Engineer: The target is a YdhG-like domain-containing protein from Alphaproteobacteria: MPAAFKDAAVQAVFDQYEADVRDKLLSLRDLIFDQAALIPSVGPLSESLKWGQPAYHPVANRIGTTVRLDAIPGSGGAVALYVPCSTTLISDILTRYPDVFDSQGKRALVFAPDTPIPESELRHGIAMALTYHRRNVL

The starting antibody Fv, with its heavy (H:) and light (L:) chains each numbered sequentially, is: VH: EVQLVESGGGLVQPGGSLRLSCAASGYTFGYYIIHWVRQAPGKGLEWVGYNVPSKNYANYNEKFKGRFTISSDKSKNTAYLQMNSLRAEDTAVYYCSRTEGGGILAYWGQGTLVTVSS VL: DIQMTQSPSSLSASVGDRVTITCRASQAIDIAVAWYQQKPGKAPKLLIYSASNLYTGVPSRFSGSGSGTDFTLTISSLQPEDFATYYCQEDYDDTLTFGQGTKVEIK

Analyst: All structures and outcomes here are computed predictions, so real binding may differ.

Engineer: I need a binder at least as good as the starting sequence. Does H:G103D+L:Y92D clear that bar?

Analyst: Yes, it is predicted to roughly match it. In CDR-H3, H:D103 rests against target W51, which the glycine only grazes. In CDR-L3, L:D92 keeps the hydrogen bond to target K50, a backbone bond that needs no tyrosine ring. L:D30 gains contact with target H133 while L:D91 loses W51. With no net gain, the start remains the parent sequence.

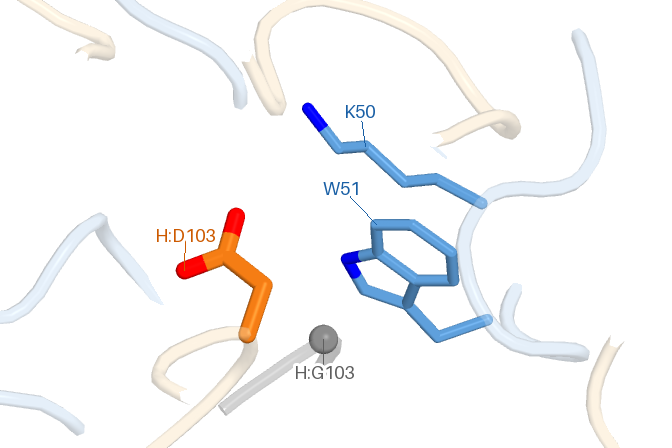
H:G103D beside target K50 and W51, with the old side chain gray, the new one orange and target residues blue. In every panel, a dashed line is a polar contact in that particular model; only those that persist from model to model count as bonds in the text.

Engineer: Does H:Y50L undermine what the parent sequence already does well?

Analyst: Yes, predicted binding is far worse. H:Y50 in CDR-H2 lies against target W51 and hydrogen-bonds to its backbone. Leucine has neither the ring nor the hydroxyl, which probably explains why this candidate has no reliable placement on the target.

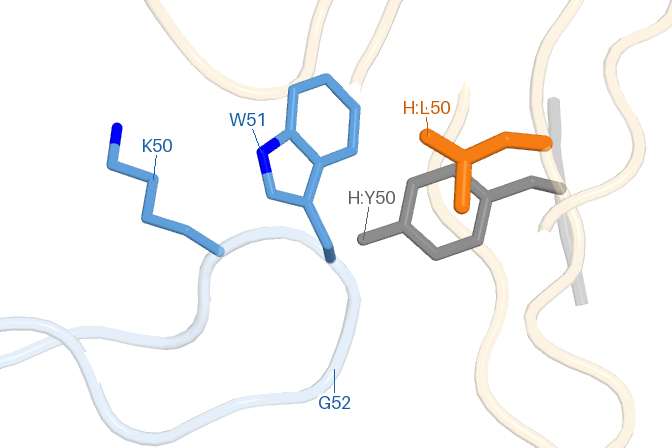
H:Y50L with target K50, W51 and G52.

Engineer: How does H:Y57K alter the way the binder recognises the target?

Analyst: Modelled recognition worsens sharply. H:Y57, also in CDR-H2, covers target L49 and G52, and with lysine no dependable complex emerges. A flat ring likely suits the surface of a leucine and a glycine better than a flexible, charged chain does.

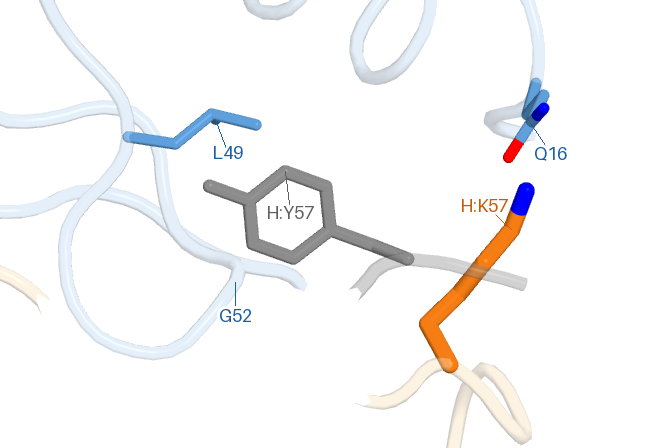
H:Y57K with target Q16, L49 and G52.

Engineer: What verdict would you give H:Y31T+H:Y57S+H:G102I?

Analyst: Unfavourable; expected binding drops steeply, and the binding geometry becomes uncertain. The mutations remove the CDR-H1 ring on target P73 and the ring on L49 and G52, and add bulk where H:G102 skims W51. Losing H:Y57 is a plausible cause, but the effects cannot be separated.

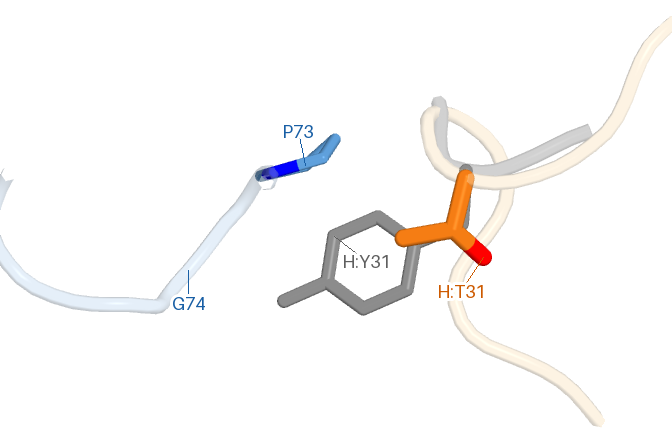
H:Y31T with target P73 and G74.

Engineer: Is H:H35D+H:Y57N+L:T95R at least as good as the parent sequence?

Analyst: No, it is predicted to fall far short, with no trustworthy bound arrangement. In the parent sequence, H:H35 and L:T95 sit at the fringe of target W51. Placing charges beside that largely nonpolar side chain may add to the cost of removing the H:Y57 ring from L49 and G52.

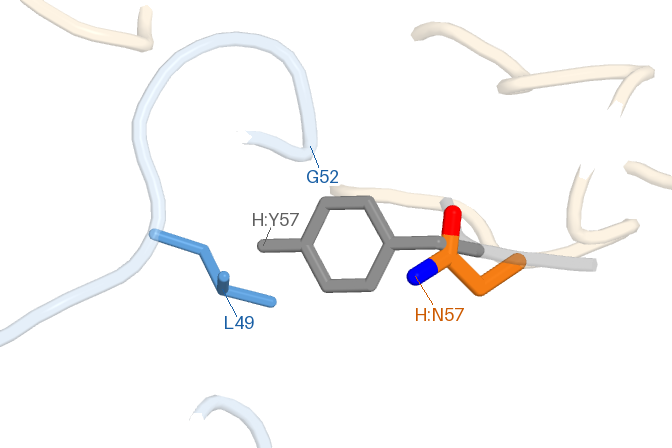
H:Y57N laid onto the parent sequence's pose, with target L49 and G52.

Engineer: Does H:Y31S+H:Y57V undermine the existing interface?

Analyst: Yes, predicted binding is worse. H:S31 does not hold on to target P73, nor H:V57 to L49 and G52. Valine is hydrophobic, so its missing contact suggests that H:57 needs reach and a broad face as well, although either mutation could contribute to the decline.

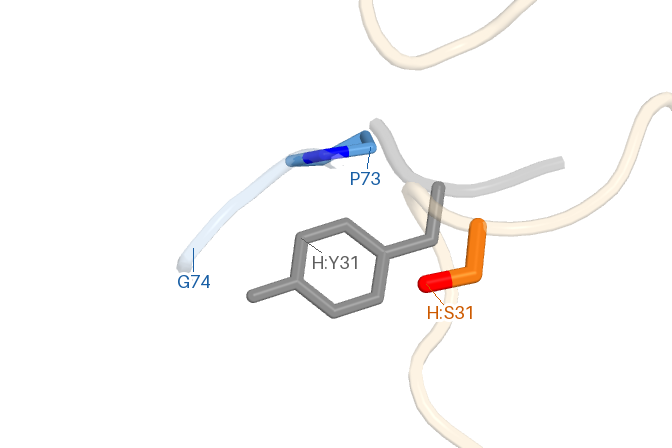
H:Y31S with target P73 and G74.

Engineer: What does H:I33F do to recognition?

Analyst: It becomes much worse in the prediction. H:I33 in CDR-H1 nestles against target W51, whereas the phenylalanine candidate cannot be placed with confidence. Both residues are hydrophobic, so the likely problem is shape: a larger, rigid ring may crowd the space the tryptophan needs.

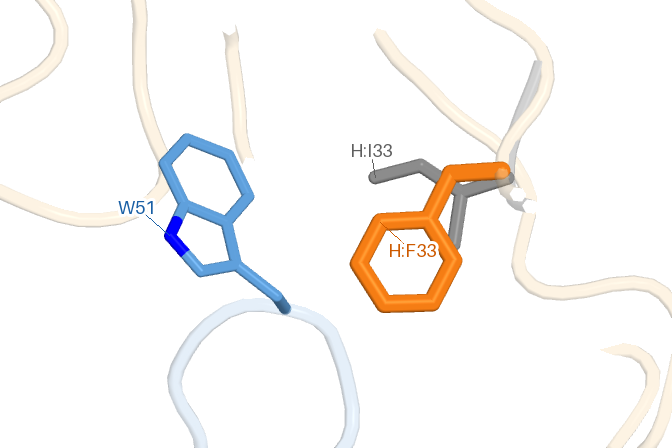
H:I33F laid onto the parent sequence's pose, with target W51.

Engineer: What is your verdict on H:S54Y+H:G101P?

Analyst: Favourable; predicted binding goes up. Neither original residue holds a lasting contact. Now H:Y54 in CDR-H2 hydrogen-bonds to target D70 and leans on P73, while H:P101 in CDR-H3 meets target R107. Elsewhere, H:Y31 reaches target G74, H:K55 hydrogen-bonds to Y17, and the L:D91 backbone bonds to K50. Tyrosine can serve both a carboxylate and a proline ring, and H:P101 may stiffen its loop, but neither earns the credit alone. This candidate becomes the parent sequence.

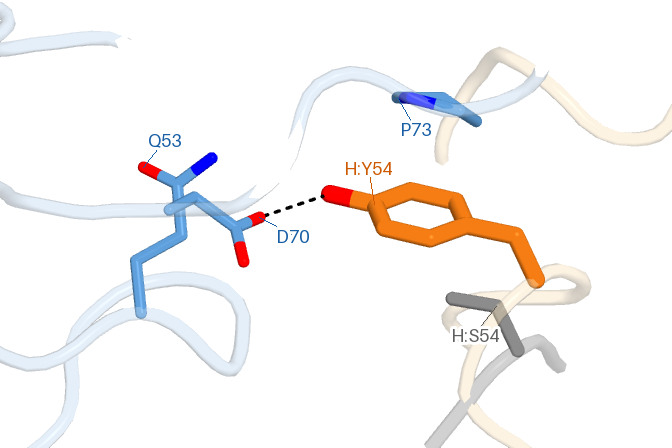
H:S54Y with target Q53, D70 and P73.

Engineer: Does H:Y50L+L:I31L+L:D94I clear the bar set by this new parent sequence?

Analyst: No, its computed binding falls far below it, without a credible docking. H:Y50 and L:D94 both hydrogen-bond to the backbone of target W51, which their aliphatic replacements cannot do through a side chain. L:I31 only brushes target S86. H:Y50L is already damaging alone, so it may account for much of this.

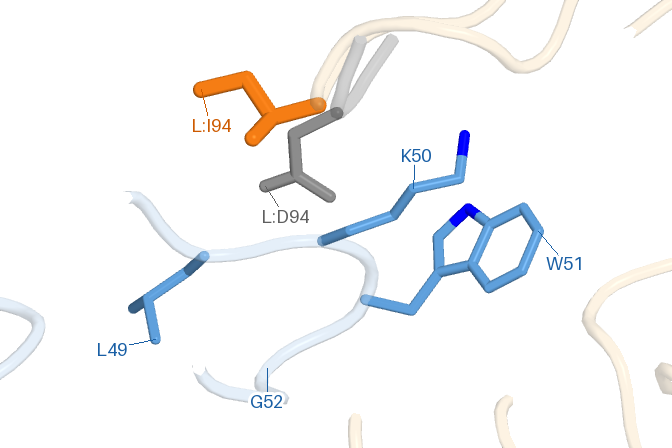
L:D94I with target L49, K50, W51 and G52.

Engineer: Does H:G103F+L:Y49F+L:L96Y undermine the parent sequence's strengths?

Analyst: Yes, severely, according to the prediction, and no clear binding mode remains. In the parent sequence, L:L96 sits against target W51, H:G103 grazes it, and framework residue L:Y49 contacts target C85. Two new rings may overfill the space around W51, though the lost L:Y49 hydroxyl could also matter.

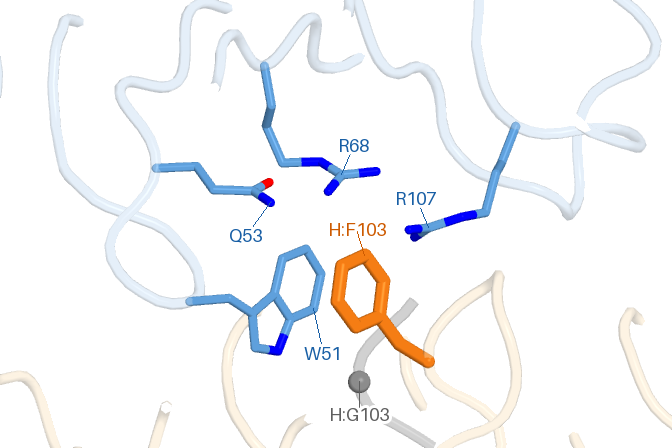
H:G103F with target W51, Q53, R68 and R107.

Engineer: How does H:Y31I change recognition?

Analyst: Predicted recognition is essentially unchanged. Isoleucine keeps the contact with target P73 and gives up the one with G74. An aromatic ring therefore seems dispensable here, but the swap offers no advantage and is not carried forward.

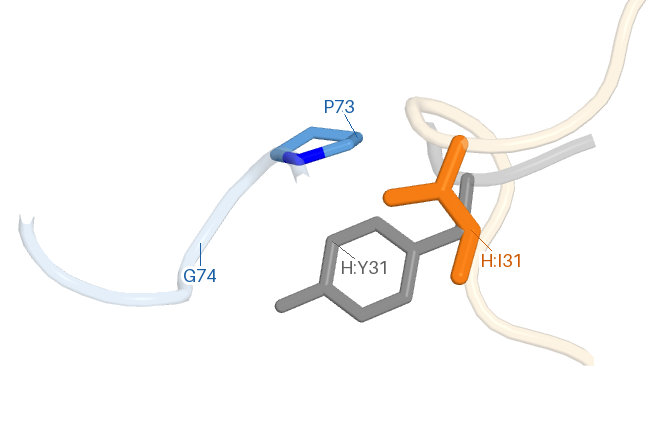
H:Y31I with target P73 and G74.

Engineer: How would you judge H:Y31D+H:P101F?

Analyst: Neutral; expected binding is about flat. H:D31 loses target G74 and scarcely reaches P73, while H:F101 keeps R107 and adds C85. A gain may offset a loss, or both positions may simply be tolerant. The parent sequence stays.

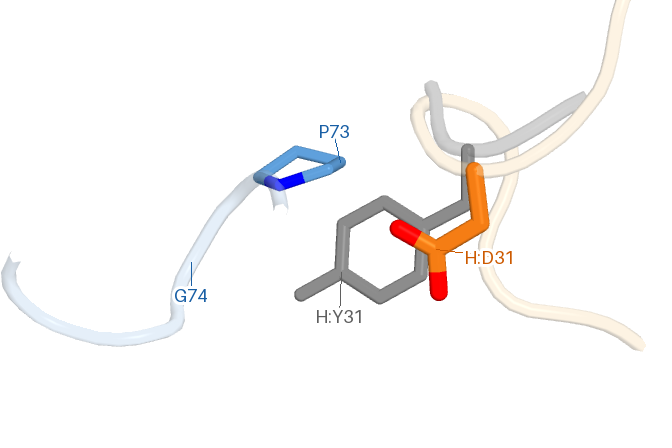
H:Y31D with target P73 and G74.

Engineer: Does H:G30S+H:T99D+H:G102D at least equal the parent sequence?

Analyst: Yes, and it is predicted to surpass it. H:D102 forms a salt bridge with target R107, where glycine merely skims W51. H:D99 gains a marginal contact with W51, and H:30 has no stable contact before or after. L:D93 also gains a salt bridge with target K50, H:Y57 reaches W51, and L:I31 settles on S86. In exchange, L:D91 and L:Y92 lose their backbone bonds to K50, and L:D91 leaves W51. Pairing acids with the target's basic residues plausibly helps, though no mutation is isolated. All three enter the parent sequence.

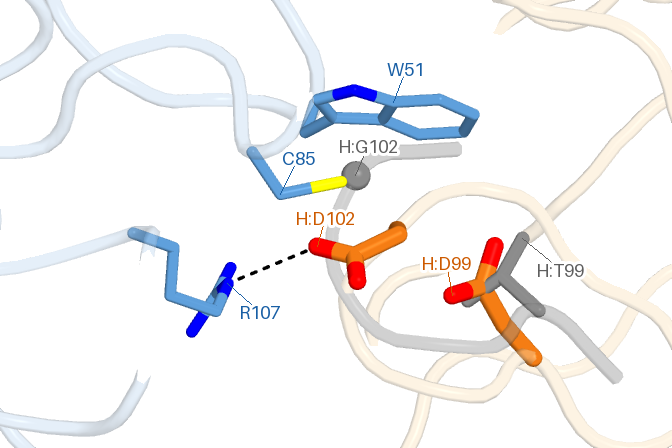
H:G102D and H:T99D with target W51, C85 and R107.

Engineer: Does L:I31K undermine what that parent sequence does well?

Analyst: No, it builds on it, with better predicted binding. In CDR-L1, lysine makes less contact with target S86 than isoleucine does, but neighbouring L:D30 gains a hydrogen bond to target H133. The loop may sit more favourably; the lysine's own contacts do not explain the gain. The mutation is carried forward.

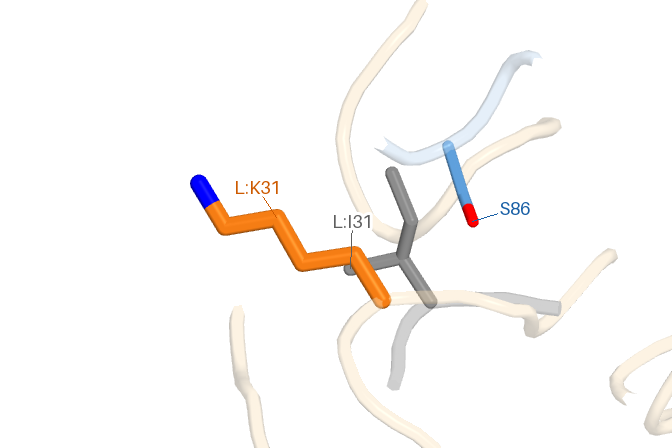
L:I31K with target S86.

Engineer: How does H:Y50F+H:Y54W+H:I104V affect recognition?

Analyst: Modelled recognition worsens. H:F50 still lies against target W51 and H:W54 against P73, but the hydrogen bonds to the W51 backbone and to D70 disappear. H:V104 also loses a faint contact with target C85. This suggests that the tyrosine hydroxyls matter beyond ring packing, though their separate shares are unknown.

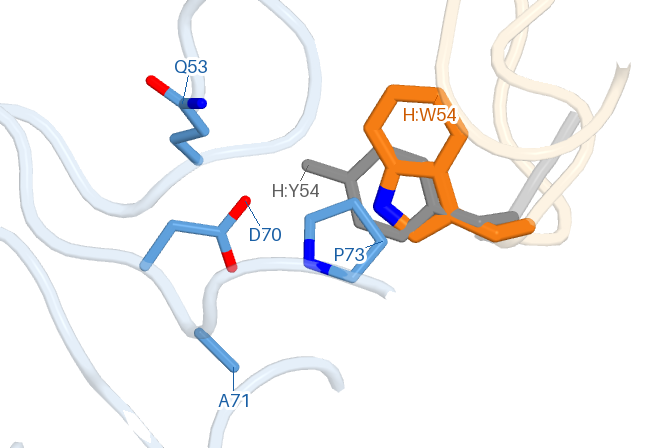
H:Y54W with target Q53, D70, A71 and P73.

Engineer: What verdict does H:Y54G+L:D30I+L:D94L get?

Analyst: Unfavourable; predicted binding falls a long way, and the bound arrangement is unresolved. Glycine removes the side chain spanning target D70 and P73. The light-chain mutations replace aspartates that hydrogen-bond to target H133 and the W51 backbone. Hydrophobic bulk probably cannot stand in for those polar contacts, but no single mutation can be blamed.

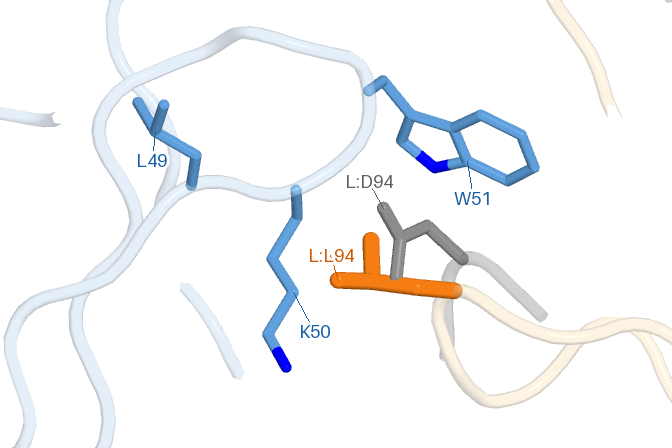
L:D94L laid onto the parent sequence's pose, with target L49, K50 and W51.

Engineer: Which candidate is best overall?

Analyst: The one carrying H:G30S+H:S54Y+H:T99D+H:G101P+H:G102D+L:I31K. It is predicted to bind far better than the start, with a confidently modelled interface: VH: EVQLVESGGGLVQPGGSLRLSCAASGYTFSYYIIHWVRQAPGKGLEWVGYNVPYKNYANYNEKFKGRFTISSDKSKNTAYLQMNSLRAEDTAVYYCSRDEPDGILAYWGQGTLVTVSS VL: DIQMTQSPSSLSASVGDRVTITCRASQAIDKAVAWYQQKPGKAPKLLIYSASNLYTGVPSRFSGSGSGTDFTLTISSLQPEDFATYYCQEDYDDTLTFGQGTKVEIK

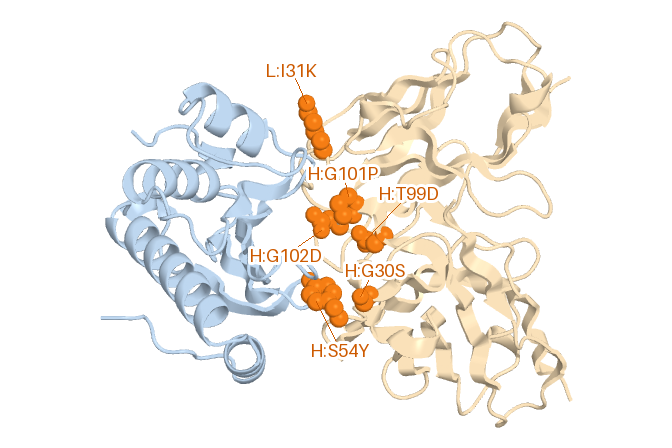
The whole final complex, with the target pale blue, the binder pale orange and side chains that differ from the start as orange spheres.

Engineer: What does this target want from a binder?

Analyst: The predictions favour a close fit around target W51, supplied by H:I33, H:H35, H:Y50 and H:Y57, with H:Y50 and L:D94 hydrogen-bonding to its backbone. They favour a broad ring at H:57 over target L49 and G52, and a tyrosine at H:54 that reaches both D70 and P73. Around that core, the best candidate pairs opposite charges: H:K55 with target D70, H:D102 with R68 and R107, and L:D93 with K50. Lysine is preferred to isoleucine at L:31, beside the bond from L:D30 to target H133.

H:31 appears to have room for variation, and H:101 may too. The predictions argue against crowding W51 with larger rings, replacing the H:Y57 ring with a small or charged side chain, and trading hydrogen-bonding tyrosines or aspartates at H:50, H:54, L:30 and L:94 for residues that offer only packing.